The site on this bacterial tyrosine specific protein phosphatases domain-containing protein posed a mixed chemical problem: prolines and other nonpolar side chains lay among acidic and basic ones, so a binder had to cover greasy surface while accommodating both kinds of charge.

Target sequence: MGHFESPTDLTFNRGLIADPEAFAREANAASWLFLCGEEFAEMEGGMSYASVQAAVPESTNVVSDPPWVLDTDLARKQVAALDQLPRPTLVTCRVGPRSSALVYLYAGLRAGASADEVLARAEADDAPFIRSDELKSWVAQNLEELS

Starting minibinder, 94 residues: SEKYLKIIREIRENGVSSEGVQVLLNEMSQSKDSGIAFQADQLMWYVIRLSKAGVDLKGFFEKLLDELEENPDDLAAVLKKFRKEAEAIKIALQ

Folding the sequences together gives this model.
């Protein structure tokens, strides 16, 4: 059992969040990293960063909404933001692919896990990002680049 | 898939609009198929931005709906195609 294990102190969303306060309470969240900008608050089923701030004592907003910029600079910013937040931490995007990608990247970096180990675990866990070639590549590249 | 076909019929009956297409994309974004979910989410962002910019997307939407109906086993690929087309439209406005 020297395998990469599913992260337990970081929680990502699967789909839209109907009730931010309940979501944070169920996760026992001490903090929340929010990956959406102001546009999401105006979308159907959206939420604002203000709702995040009201739901947890500590939070940070590091926007990664499209357009498509999945680069190492983004990974560095989001990993650094997670380093600053107390656990347990919620990480959410709109519907889960970007937030799950970051959670597995971060956990892999801290465990010193290979890209193959992290992606195999994410596949076994049916993480939202596993069917996106773009997000899988982003996770794999940055496990290497940032390790 | 039958849920998406129902929504598509409702969009056509009410007149093709950005709001109607957003309802469809929102449902697809919550798919358990993460490829469908990711591409629908990406396309949603561009649809909202282009609509706010006043771009006439009626033809774009009609083609999107046609291809989703015609390709039920390739929904993620259709969404990716139209996401890339929407992205190209956005770039051209700059």
């Amino acid at each position: 059992m020297g395998h990469f294990e599913s992260p337990t102190d970081l929680t990502f969303n699967r789909g839209l969040i109907a009730d931010p306060e309940a979501f944070a309470r169920e996760a026992n969240a001490a903090s929340w990293l929010f990956l959406c900008g102001e546009e999401f608050a105006e979308m159907e089923g959206g939420m604002s960063y203000a709702s995040v701030q009201a739901a947890v004592p500590e939070s940070t907003n590091v926007v990664s909404d499209p357009p498509w910029v999945l680069d190492t600079d983004l990974a560095r910013k989001q990993v650094a933001a997670l380093d600053q937040l107390p656990r347990p931490t919620l990480v959410t995007c709109r519907v889960g692919p970007r937030s799950s990608a970051l959670v597995y990247l971060y956990a892999g970096l801290r465990a010193g896990a290979s890209a193959d180990e992290v992606l195999a675990r994410a596949e076994a866990d049916d993480a939202p990002f596993i069917r996106s070639d773009e997000l899988k590549s982003w996770v794999a590249q940055n496990l290497e680049e940032l390790s | 898939s039958e849920k998406y076909l129902k929504i598509i019929r409702e969009i056509r009956e009410n007149g093709v609009s950005s709001e109607g297409v957003q309802v469809l994309l929102n449902e697809m974004s919550q798919s358990k198929d993460s490829g469908i979910a990711f591409q629908a989410d990406q396309l949603m962002w561009y649809v909202i931005r282009l609509s706010k910019a006043g771009v006439d997307l009626k033809g774009f939407f009609e083609k999107l709906l046609d291809e989703l109906e015609e390709n039920p086993d390739d929904l993620a690929a259709v969404l990716k195609k139209f996401r890339k087309e929407a992205e190209a439209i956005k770039i051209a406005l700059q």

The binder met the target mainly through helix 3, with further contacts from helices 2 and 5. Each step made one mutation in the incumbent, the best design up to that point, and was judged against it. All structures and effects on binding were computed, and none was measured.

## Step 1: Q39→M

Q39→M, in binder helix 3, was predicted to be neutral. Glutamine had only grazed target E134, and methionine found no lasting partner, while binder Q42 lost contact with target P66. Little appeared to depend on this side chain, and the starting design remained the incumbent.

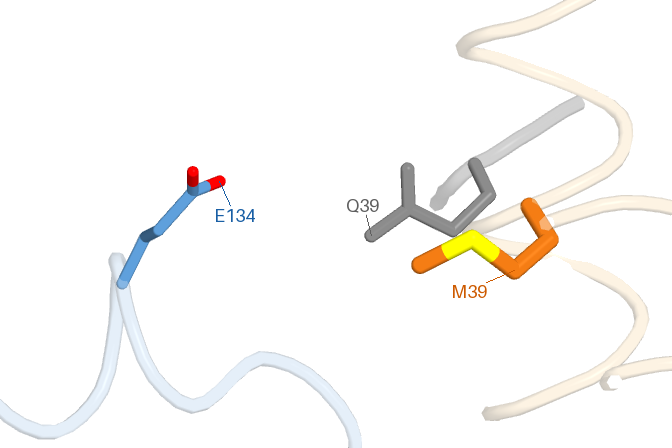
Q39→M near target E134, with the old side chain in gray, the new one in orange and the target in blue. Throughout, dashed lines are the polar contacts of just the one model drawn; the text follows the consensus of the predictions, so the two can differ.

## Step 2: M44→S

M44→S, also in helix 3, underperformed in silico and was dropped. Methionine had rested against target M43, a nonpolar contact that a small, polar serine would probably fail to replace. The variant could not be placed reliably on the target, so its contacts were unknown.

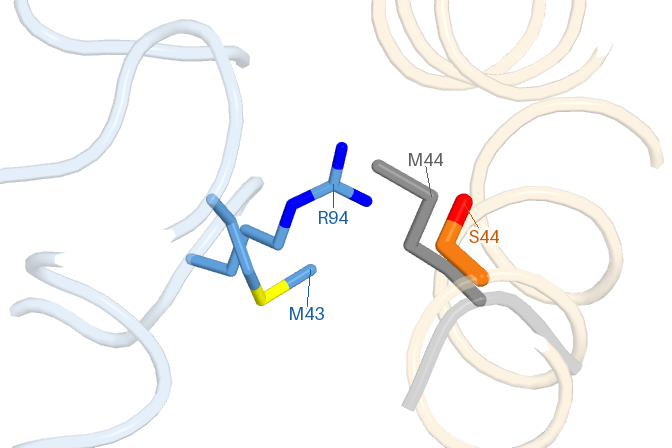
M44→S beside target M43 and R94.

## Step 3: M44→L

M44→L was predicted to bind far better and became the incumbent. Leucine lay against target M43 just as methionine had, so the contacts alone did not explain the gain. Its branched, less flexible side chain may have covered the same surface at a lower cost in conformational freedom.

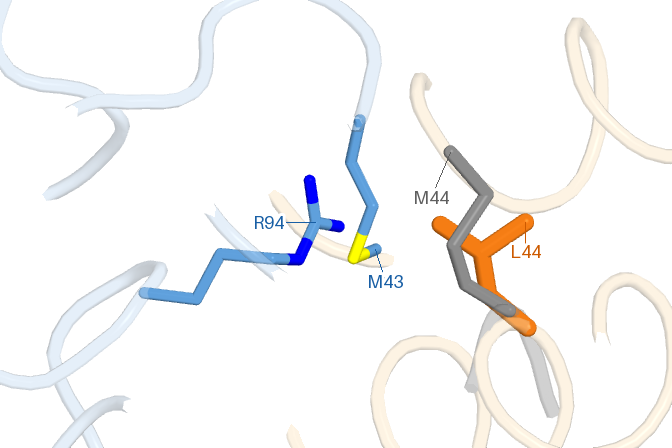
M44→L beside target M43 and R94.

## Step 4: S29→T

S29→T, in helix 2, was predicted to be strongly deleterious and was discarded. Serine's hydrogen bond to target R94 gave way to packing against target V95, and binder Q30 lost contact with target L16. Threonine retained a hydroxyl, but its extra methyl may have prevented that group from facing the arginine.

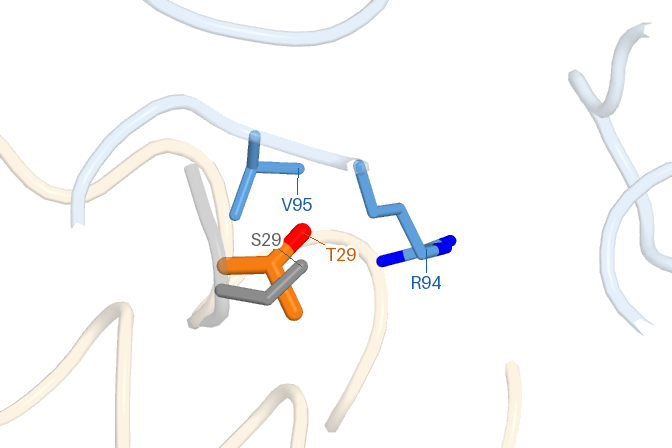
S29→T with target R94 and V95.

## Step 5: S34→V

With S34→V, at the start of helix 3, the modelled interaction got weaker, and the incumbent stood. Valine still touched target P128 and R131 but lacked serine's hydrogen bonds to their backbone, while binder Y46 gained contact with target P67. A branched side chain may have been too bulky so near the target's main chain.

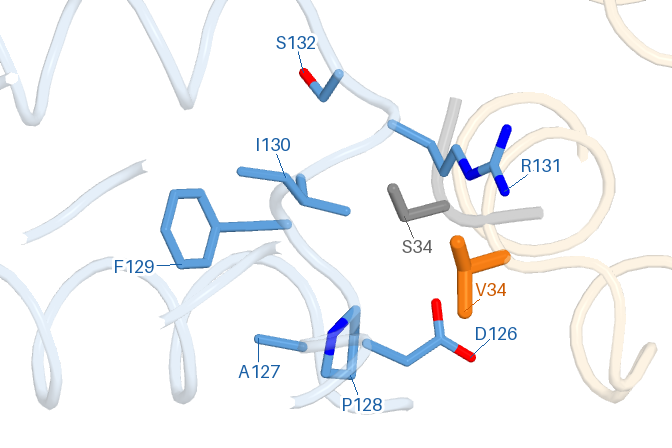
S34→V against the target segment from D126 to S132.

## Step 6: R83→N

R83→N, in helix 5, was predicted to destabilize the complex and was not kept. Arginine had formed a salt bridge with target E134, whereas the shorter, uncharged asparagine made no persistent contact. Binder Y46 again picked up target P67, apparently without making up for the missing charge pair.

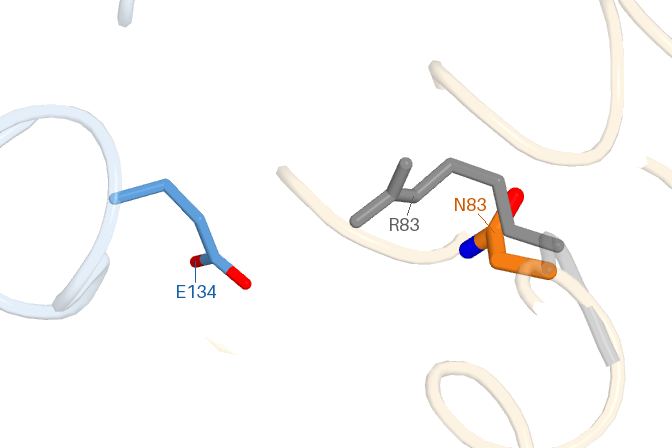
R83→N near target E134.

## Step 7: S34→G

S34→G outperformed the incumbent by a wide margin in silico and was carried forward alongside L44. Glycine gave up serine's hydrogen bonds and only brushed target P97, P128 and R131, so no added bond accounted for the result. Since valine had also lost those hydrogen bonds, size seemed the likelier factor: removing the side chain may have let the helix settle more comfortably.

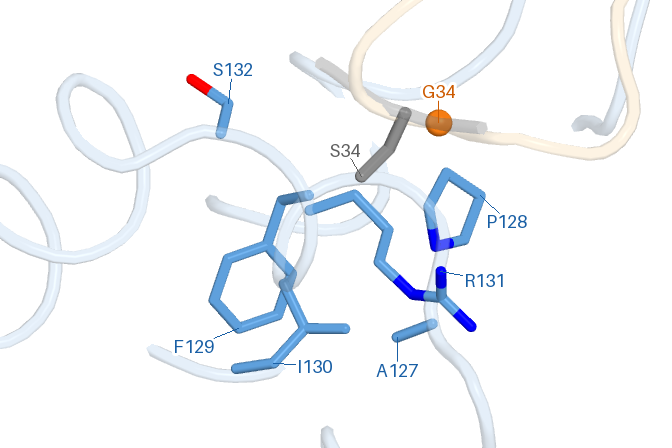
S34→G against the target segment from A127 to S132.

## Step 8: S29→P

S29→P was predicted to bind far worse than the new incumbent and was rejected. In that design, serine both hydrogen-bonded to target R94 and touched target V95; proline kept only the latter contact. The loss, shared with threonine, suggested that the hydrogen bond mattered, and proline may also have strained helix 2.

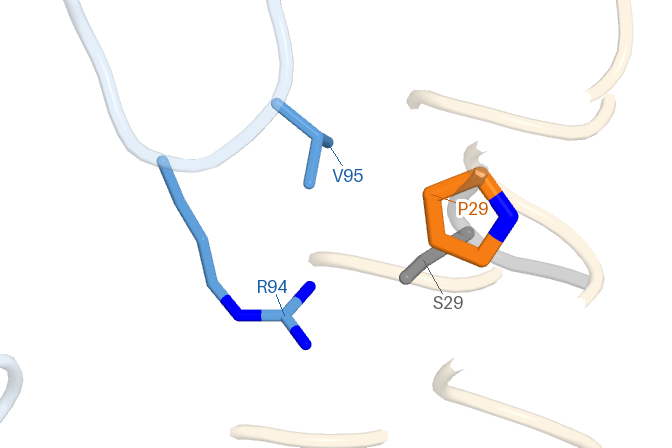
S29→P with target R94 and V95.

## Step 9: R83→Y

R83→Y underperformed in silico, so arginine stayed. Tyrosine reached target E134, but through a hydrogen bond in place of the salt bridge. Together with the asparagine result, this implied that the position needed positive charge as well as length.

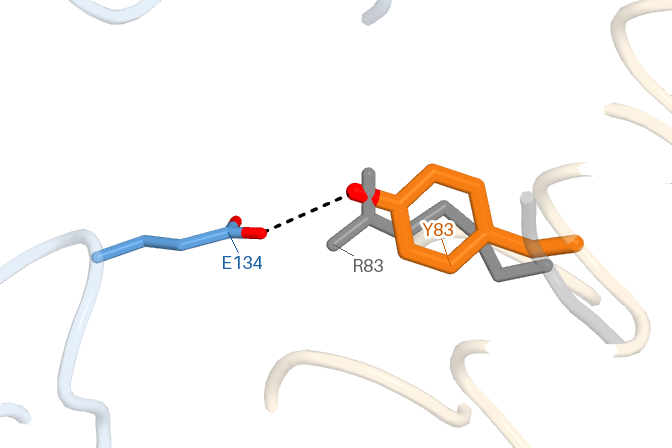
R83→Y near target E134.

## Step 10: R49→M

R49→M, in helix 3, was predicted to be deleterious and was set aside. Arginine had lain along target E39, paired with its charge and hydrogen-bonded to the backbone of target P66. Methionine merely leaned on that proline. Binder F38 gained packing and binder D41 a salt bridge, both with target R98, but these seemingly did not offset the lost polar bonds.

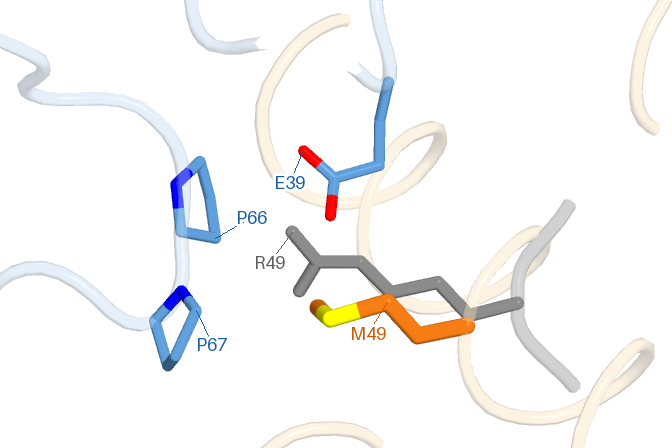
R49→M with target E39, P66 and P67.

## Step 11: W45→K

The modelled interaction got much weaker with W45→K, which was not retained. From the middle of helix 3, tryptophan had spanned target E39, F40, M43, D65, P66 and R94. No dependable binding arrangement emerged for the lysine variant. Despite the acidic residues nearby, a thin, charged chain was presumably a poor substitute for the broad indole ring.

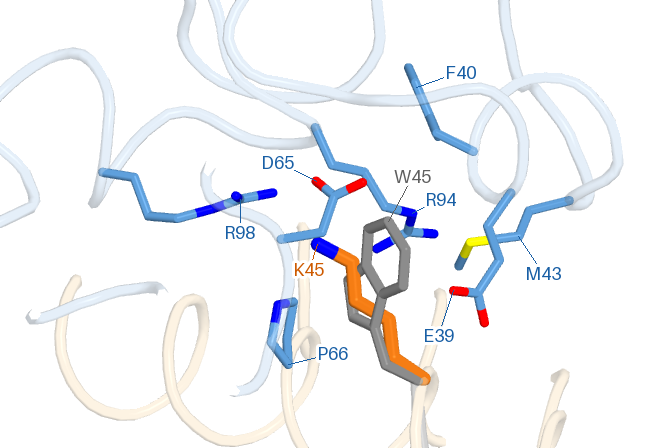
W45→K laid onto the earlier design's pose, among target E39, F40, M43, D65, P66, R94 and R98.

## Step 12: R49→A

R49→A was predicted to destabilize the complex greatly, leaving the incumbent in place. Alanine lost arginine's bonds to target E39 and P66 and formed nothing stable in return. Methionine's milder penalty suggested that a long side chain recovered some value through packing, even without a charge.

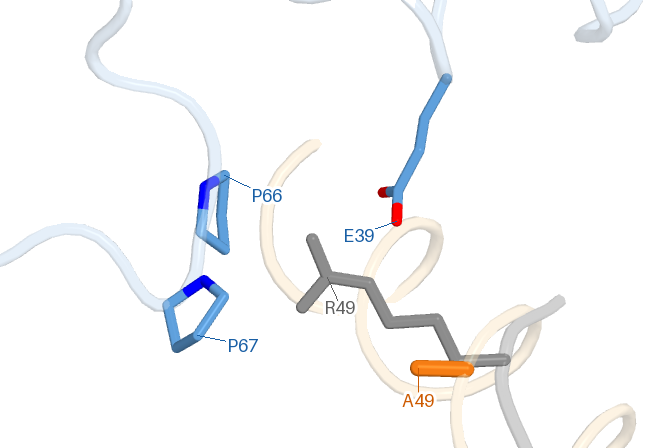
R49→A with target E39, P66 and P67.

## Step 13: F38→N

F38→N, in helix 3, was predicted to bind worse and was dropped. Phenylalanine had nestled among target V69, P97, S132, E134 and L135. Asparagine touched target W68, P97 and S132 and hydrogen-bonded to the last. Elsewhere, binder Q42 gained contact with target W68, and binder S29 lost target V95. The new hydrogen bond probably could not repay the loss of nonpolar coverage.

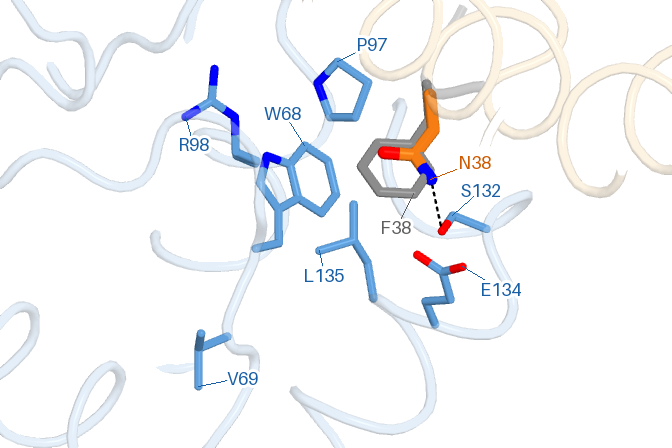
F38→N among target residues including W68, V69, P97, S132 and L135.

## Step 14: F38→Q

F38→Q weakened the modelled interaction, and phenylalanine was retained. Glutamine preserved contact with target P97, S132 and L135 but not with target V69 or E134. Both amides thus fell short, consistent with a largely hydrophobic patch that suited a large nonpolar ring.

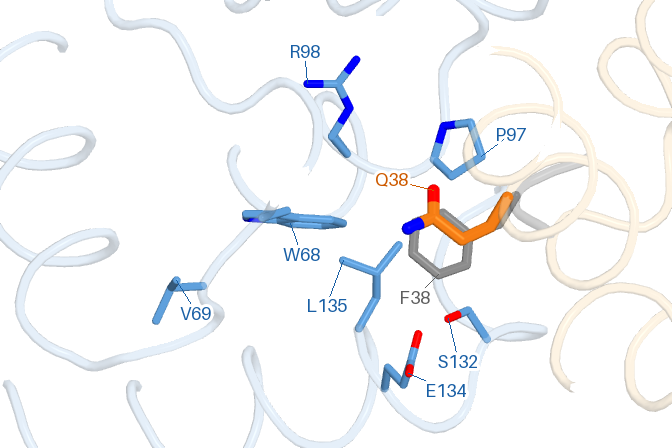
F38→Q among target residues including V69, P97, S132, E134 and L135.

## Step 15: K81→E

K81→E, in helix 5, was predicted to be neutral and was not adopted. Neither lysine nor glutamate engaged the target consistently, which probably explained why even a charge reversal was tolerated.

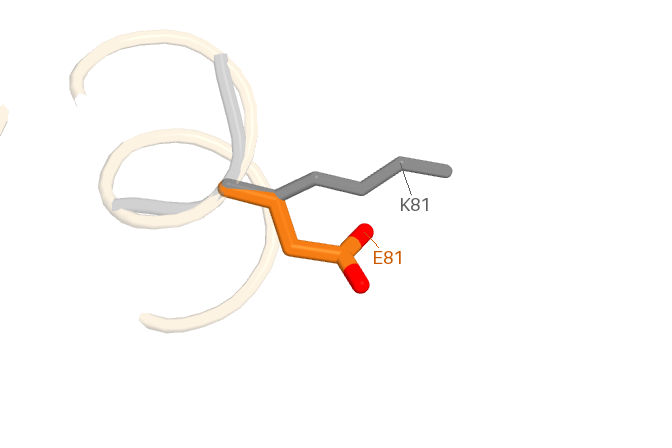
K81→E, with no target residue close enough to be drawn.

## The final design and the target's preferences

The best design was the incumbent from step 7, which carried M44→L and S34→G. It was predicted to bind far better than the start, and its interface was modelled with confidence.

Final sequence: SEKYLKIIREIRENGVSSEGVQVLLNEMSQSKDGGIAFQADQLLWYVIRLSKAGVDLKGFFEKLLDELEENPDDLAAVLKKFRKEAEAIKIALQ

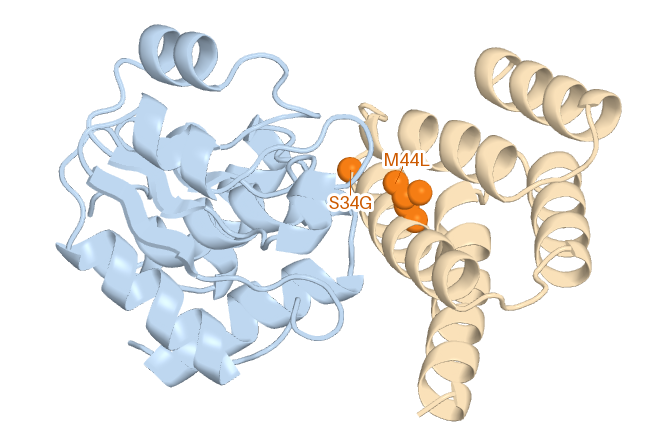
The final complex, with the target in pale blue, the binder in pale orange and the changes M44→L and S34→G marked by orange spheres.

The predictions favored a nonpolar face on binder helix 3: phenylalanine at 38 against target V69, P97 and L135, tryptophan at 45 across the patch around target F40 and P66, and leucine at 44 against target M43. Glycine was preferred at 34, where the helix began close to the target backbone.

Around that face, they favored specific polar pairings: binder S29 with target R94, binder R49 with target E39 and the P66 backbone, and binder R83 with target E134. Binder N26 and D41 also bonded to target R94, and binder I48 touched target M43, although these positions were not varied.

The changes to avoid, according to the predictions, were polar replacements at binder positions 38, 44 and 45, added bulk at 34, threonine or proline at 29, and loss of the long, positively charged side chains at 49 and 83.